# Nanobody design against ribosomal silencing factor RsfS

Target: MDYLKKESERRQEEKAQINQIVKRIYAVLDDKQAEDIKVIDISEISVLADYFVIAHGRNVSHIDALVDHVEQKLAEDGVFAKHIEKSTDRGWVLMDYSSVIVHIFSEQDRKFYELERIWADGKRIEDVSAL

Starting nanobody, numbered sequentially along the chain: QVQLQESGGGLVQPGGSLRLSCAASGSILWVFEMGWYRQTPGNQRELVATISSNGRTKYADSLKGRFTISRENAENTVYLQMNSLKPEDTAIYYCKYSVLDVRFRRREYWGQGTQVTVSS

Computed backbone of the complex, before any changes:
Amino acid sequence: MDYLKKESERRQEEKAQINQIVKRIYAVLDDKQAEDIKVIDISEISVLADYFVIAHGRNVSHIDALVDHVEQKLAEDGVFAKHIEKSTDRGWVLMDYSSVIVHIFSEQDRKFYELERIWADGKRIEDVSAL
Amino acid sequence: QVQLQESGGGLVQPGGSLRLSCAASGSILWVFEMGWYRQTPGNQRELVATISSNGRTKYADSLKGRFTISRENAENTVYLQMNSLKPEDTAIYYCKYSVLDVRFRRREYWGQGTQVTVSS
């Protein structure tokens, strides 16, 4: 009983921390004019992550700037990506923050792959501030 | 471990048709792109066609209209329908899958290749 209650409280605190990370990423992307920012809760369809955050930039330089600003801002809170992977044409950057996976695309690659459609069974978060 | 296996190659006369297939096995979270490439002796592999997870296709310009790439959604299987074959299409054909693995890493896998020979 005591172990189960303590584990439940730990999971809720962990979720609250994850939600703060998502809010911070969204705020940075929005402030730096990332386009069409979508947040998808995938926690009921994957045990490996809780959220996808998906956006696109205008060009490679803008994409790089978005990546750099997300990294910089989260580092101020002591949050670091486990892995950052860039595609060869630099039109798709994946940032692995463990429970939060950030995908920053070029518009062309976003339309080509349509990542969010493949994961449509996830819950689209319409109001990130309500997290 | 992901493994790819091509099939459907062989010998065919000019003007004939072949259908290549490629299937994947192993632990894959999402296949976001599948494709076919070909290689002749002494040359680098060249793109033939790709297809995204949502069915959008891209072809090498010289092959448009003769070759059709398609996929079977449920089984992560990709096909290449090759029509009006010419001796210059003789090559080893490779499938390539681009995937997100279960740890959200982008990985690329290649098949072993299947020989296509177009000869009288």

All structures and binding effects here are computed predictions, not laboratory measurements.

## Arginine 106 to asparagine

Problem: In the binder's CDR3 loop, Arg106 forms a salt bridge with target Glu85, hydrogen-bonds to the nearby backbone and lies against Ser87 and Trp92. Can asparagine substitute?

Solution: The variant is expected to be a weaker binder, and no reliable pose emerges. Asparagine probably lacks the necessary reach and charge.

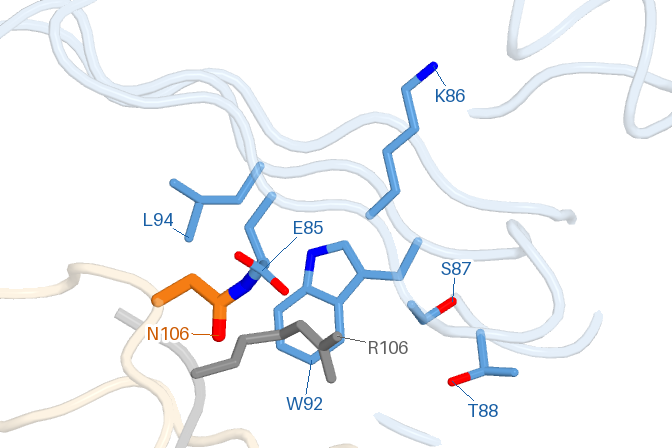
Arginine 106 to asparagine near Glu85 and Trp92, with the old side chain gray, the new one orange and target residues blue. These views use one predicted model apiece and draw its polar contacts as dashes; the text follows the consensus of the predictions, so the two can differ.

## Arginine 106 to lysine

Problem: What if lysine takes that place beside target Glu85 and Trp92?

Solution: Predicted binding holds steady, and the parent sequence stays. Lysine loses the salt bridge but touches both residues and hydrogen-bonds to Trp92's backbone, suggesting that a long, positive side chain suffices.

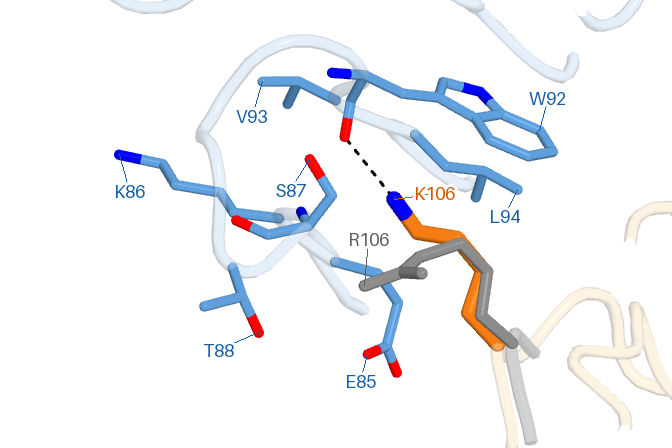
Arginine 106 to lysine near target Glu85 and Trp92.

## Phenylalanine 32 to proline, arginine 56 to leucine, arginine 106 to serine

Problem: Phe32 in CDR1 touches target Trp92 and Tyr113, Arg56 in CDR2 pairs with Glu114, and Arg106 pairs with Glu85. What does replacing all three do?

Solution: It is predicted to diminish binding and leaves the pose uncertain. Lost ring packing or lost charges could be responsible.

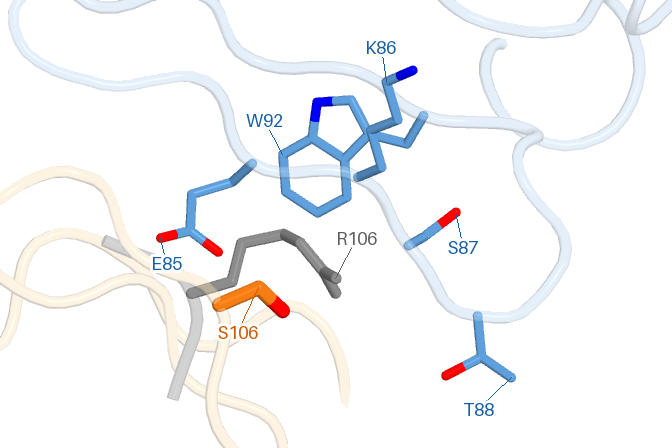
Arginine 106 to serine near target Glu85 and Trp92.

## Phenylalanine 104 to tryptophan

Problem: Phe104 in CDR3 nestles among target Leu48, Ala49, Phe52 and Ile101. How does a larger ring fare?

Solution: This variant is expected to be a stronger binder and becomes the parent sequence. Tryptophan keeps those neighbors and adds Leu94 and Asp96, likely filling the mostly hydrophobic pocket more completely.

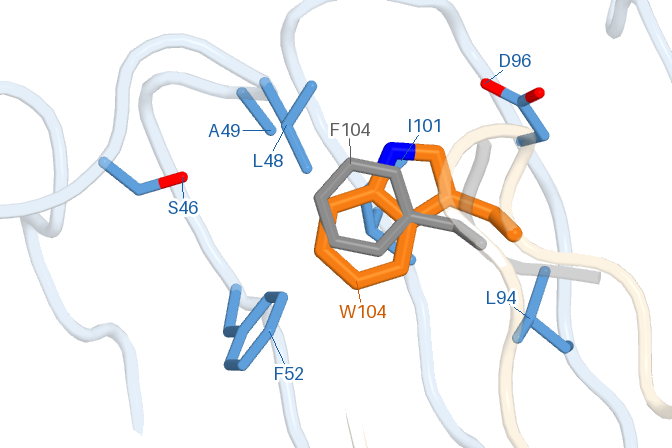
Phenylalanine 104 to tryptophan among target Leu48, Phe52, Leu94 and Ile101.

## Tryptophan 104 to asparagine

Problem: Trp104 now spans the target pocket around Phe52 and Ile101. What happens with asparagine there?

Solution: The replacement is predicted to diminish binding sharply, with no dependable pose. A small polar group presumably leaves the greasy pocket unfilled.

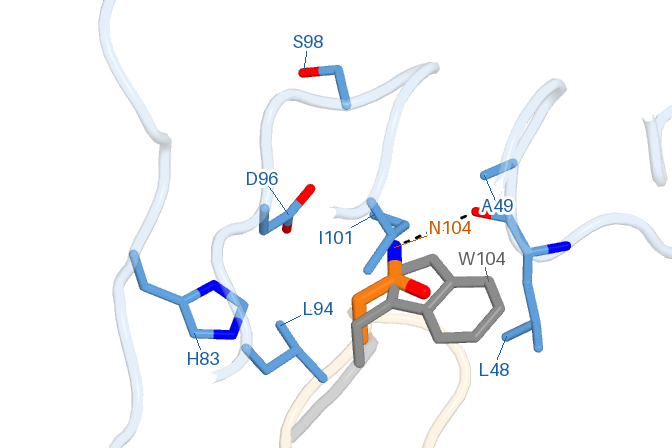
Tryptophan 104 to asparagine near target Leu48, Leu94 and Ile101.

## Phenylalanine 32 to valine

Problem: Phe32 rests against target Trp92 and Tyr113. Will valine do the same job?

Solution: A weaker binder is expected. Valine retains Trp92 but loses Tyr113, apparently too short to bridge the two rings.

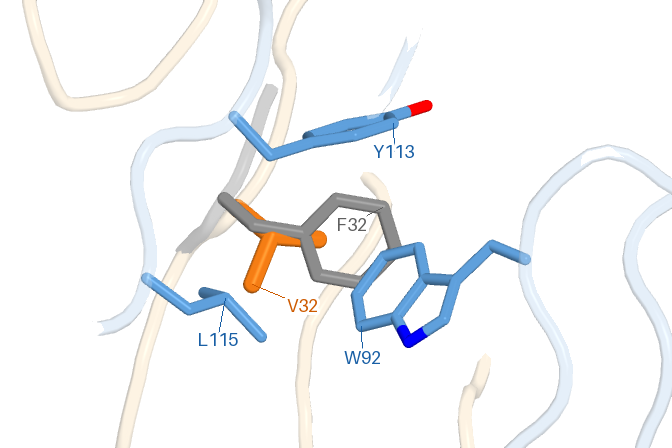
Phenylalanine 32 to valine near target Trp92 and Tyr113.

## Threonine 50 to aspartate, leucine 100 to glycine, arginine 106 to asparagine

Problem: Thr50 grazes target Phe112, Leu100 touches Leu94, and Arg106 pairs with Glu85. How do these replacements combine?

Solution: The variant is expected to be a much weaker binder, without a trustworthy pose. Asn106 was already unfavorable alone, and glycine may add to the cost by removing hydrophobic packing.

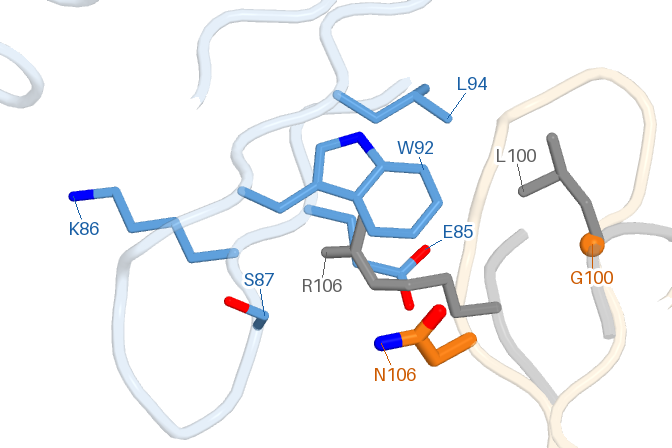
Arginine 106 to asparagine and leucine 100 to glycine, overlaid on the parent's pose near target Glu85, Trp92 and Leu94.

## Tryptophan 30 to alanine, serine 53 to threonine, arginine 106 to proline

Problem: Trp30 in CDR1 contacts target Trp92, Leu115 and Ile118, Ser53 also meets Ile118, and Arg106 holds Glu85. What follows from this trio?

Solution: It is predicted to diminish binding greatly, and the pose is unresolved. Proline has neither a charge nor a backbone hydrogen to offer Glu85, though its share of the loss is unknown.

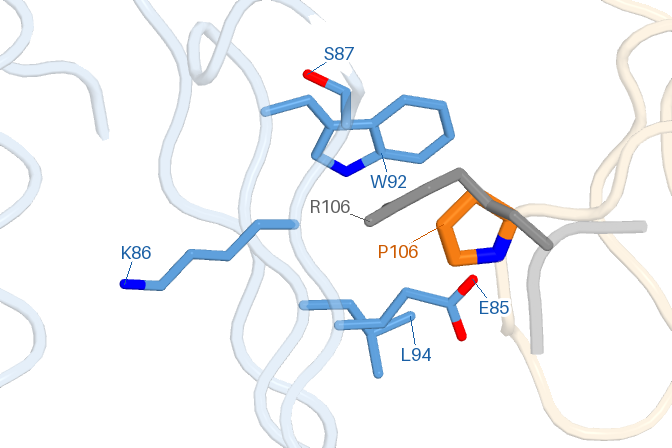
Arginine 106 to proline near target Glu85 and Trp92.

## Tryptophan 30 to leucine

Problem: Can leucine stand in for Trp30 against target Trp92, Leu115 and Ile118?

Solution: Binding is expected to stay about the same, so the parent sequence remains. Leucine keeps only Ile118, hinting that modest hydrophobic contact is enough here.

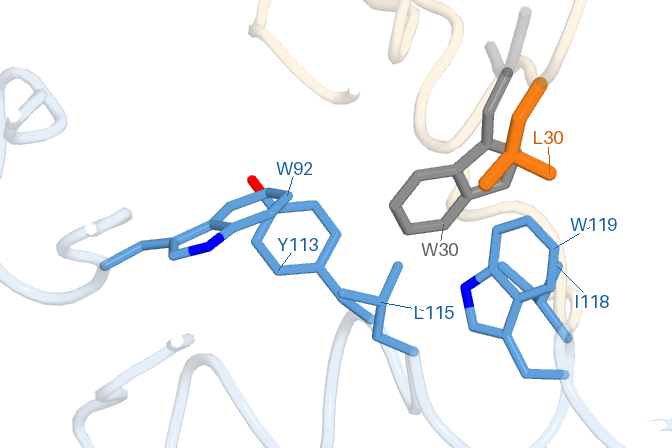
Tryptophan 30 to leucine near target Trp92, Leu115 and Ile118.

## Valine 102 to isoleucine

Problem: Val102 in CDR3 leans on target Leu48. Does an extra carbon matter?

Solution: No real change in binding is predicted, and valine stays. Isoleucine touches the same Leu48 and finds no new partner.

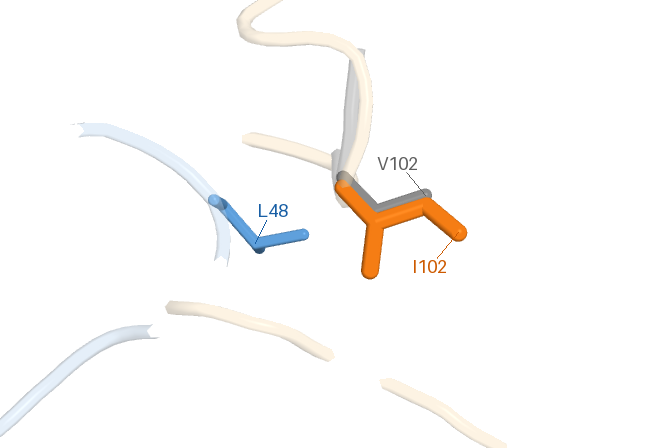
Valine 102 to isoleucine beside target Leu48.

## Serine 52 to glycine, serine 53 to proline, leucine 100 to isoleucine

Problem: Ser52 hydrogen-bonds to the backbone of target Phe112, Ser53 touches Ile118, and Leu100 meets Leu94. What is the net effect?

Solution: The variant is expected to bind comparably and is not kept. Glycine loses the hydrogen bond, proline adds Tyr113, and isoleucine retains Leu94, so gains and losses may cancel.

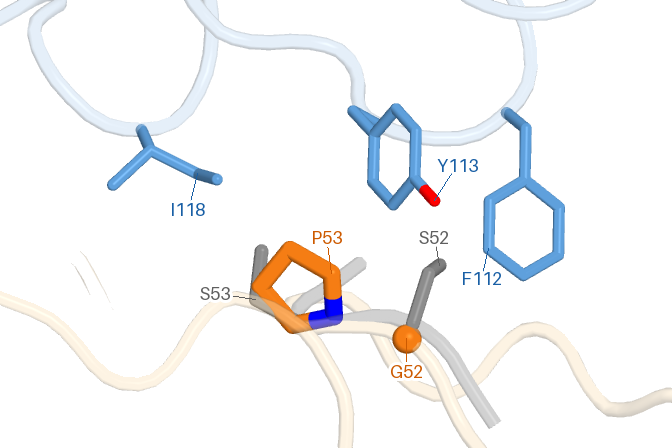
Serine 53 to proline and serine 52 to glycine near target Phe112, Tyr113 and Ile118.

## Glutamate 33 to alanine, arginine 56 to serine, arginine 105 to histidine

Problem: Glu33 contacts target Phe112 and Tyr113, Arg56 forms a salt bridge with Glu114, and Arg105 forms another with Asp96 while touching His83. How do shorter side chains fare?

Solution: Together they are predicted to boost binding greatly, giving a new parent sequence. Ala33 only brushes Tyr113, Ser56 touches Phe112, and His105 keeps His83 and hydrogen-bonds to Asp96. The binder's Arg103 now pairs with Asp96. These contacts do not clearly explain so large a gain, and no single replacement can be credited.

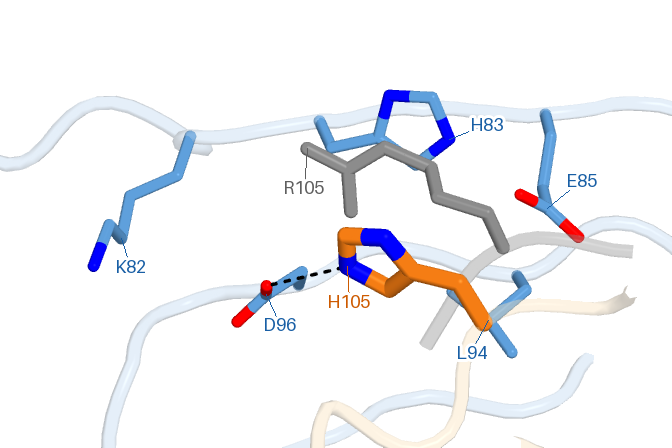
Arginine 105 to histidine near target His83 and Asp96.

## Phenylalanine 32 to tyrosine, serine 52 to glycine, threonine 57 to serine

Problem: Phe32 touches target Trp92 and Tyr113, Ser52 bonds to Phe112's backbone, and Thr57 skims Phe112. Does this set shift the balance?

Solution: Predicted binding is essentially unchanged, and the parent sequence stands. Tyrosine preserves both ring contacts, and Ser57 still skims Phe112. New backbone hydrogen bonds from the binder's Ser53 may offset the one glycine loses.

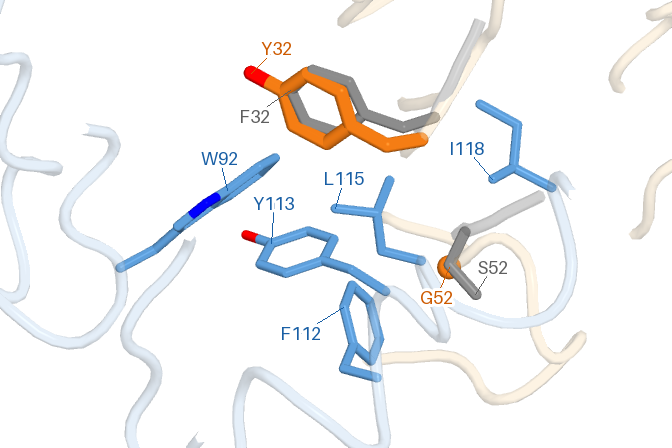
Phenylalanine 32 to tyrosine and serine 52 to glycine near target Trp92, Phe112 and Tyr113.

## Tryptophan 30 to arginine

Problem: In the current parent sequence, Trp30 rests on target Ile118. How does arginine do there?

Solution: It is predicted to diminish binding. Arginine makes no lasting target contact, probably because this nonpolar patch suits leucine or tryptophan better than a charge.

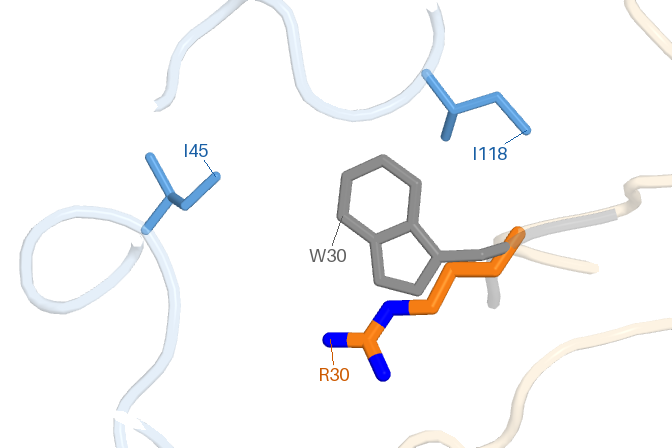
Tryptophan 30 to arginine near target Ile45 and Ile118.

## Arginine 106 to valine

Problem: Arg106 engages target Glu85, Ser87 and Trp92. Can a compact hydrophobic residue serve instead?

Solution: A far weaker binder is expected. Valine touches only Trp92. Since lysine managed without the salt bridge, lost reach and hydrogen bonding likely contribute.

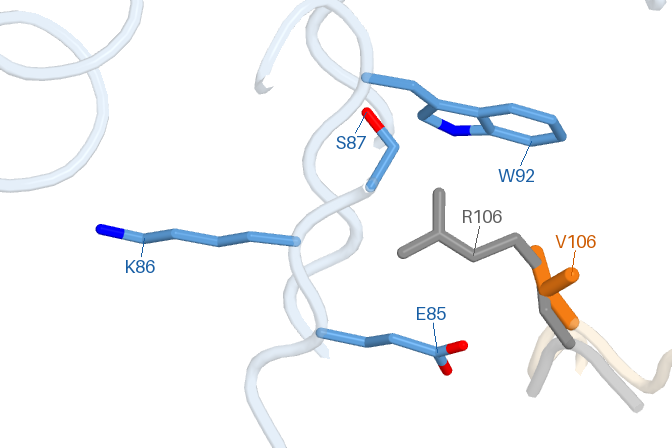
Arginine 106 to valine near target Glu85 and Trp92.

## Leucine 100 to phenylalanine

Problem: Leu100 in CDR3 now touches target Trp92 and Trp119. What does an aromatic ring change?

Solution: The replacement is predicted to boost binding and joins the parent sequence. Phenylalanine keeps Trp92 and trades Trp119 for the target's His103 and Leu115, plausibly fitting this ring-lined surface more snugly.

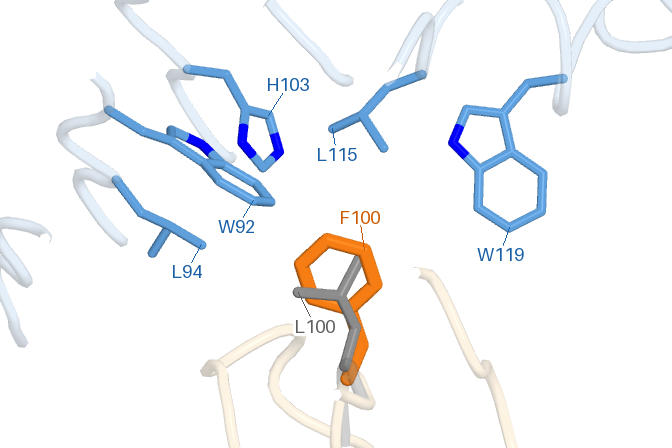
Leucine 100 to phenylalanine among target Trp92, His103 and Leu115.

## Valine 102 to tryptophan, arginine 106 to histidine, arginine 107 to asparagine

Problem: Val102 touches target Leu48, Arg106 pairs with Glu85, and Arg107 grazes Glu85. Where do these replacements lead?

Solution: The variant is expected to be a much weaker binder. Trp102 still meets Leu48, but His106 lacks the salt bridge and Asn107 has no stable partner. The binder's Arg103 also loses hydrogen bonds to the target backbone, so the cost may be shared.

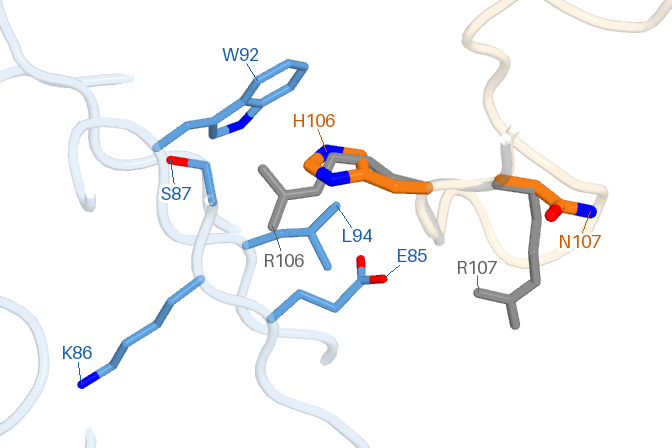
Arginine 106 to histidine and arginine 107 to asparagine near target Glu85 and Trp92.

## What the predictions favor against RsfS

The best design carries Ala33, Ser56, Phe100, Trp104 and His105. It has a confidently modelled interface and is expected to be a far stronger binder than the starting nanobody.

Final sequence: QVQLQESGGGLVQPGGSLRLSCAASGSILWVFAMGWYRQTPGNQRELVATISSNGSTKYADSLKGRFTISRENAENTVYLQMNSLKPEDTAIYYCKYSVFDVRWHRREYWGQGTQVTVSS

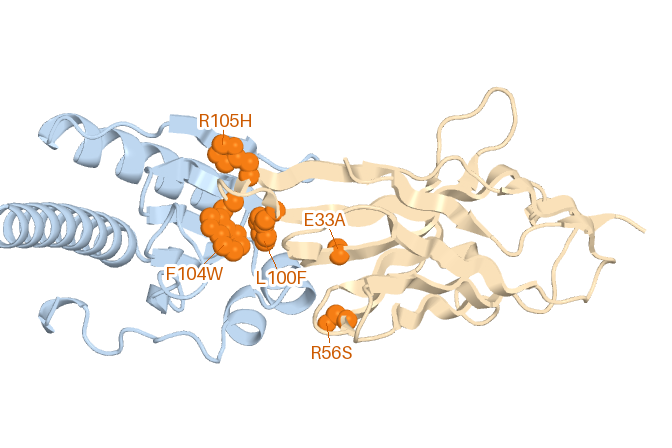
The final complex, with the target pale blue, the binder pale orange and side chains that differ from the start as orange spheres.

The predictions favor an interface led by CDR3. Binder position 104 prefers tryptophan in the target pocket around Phe52 and Ile101, and position 100 prefers phenylalanine against Trp92, His103 and Leu115. Position 106 needs a long, positive side chain, arginine or lysine, beside Glu85 and Trp92. The binder's Arg103 and His105 supply polar partners for target Asp96, although His105 was favored only together with Ala33 and Ser56.

In CDR1, the models favor an aromatic ring at 32 to span target Trp92 and Tyr113, and a hydrophobic residue at 30. CDR2 covers target Phe112 and Glu114 and appears more forgiving. The replacements to avoid, on these predictions, are short residues at 106, a small polar residue at 104, a small side chain at 32 and a positive charge at 30.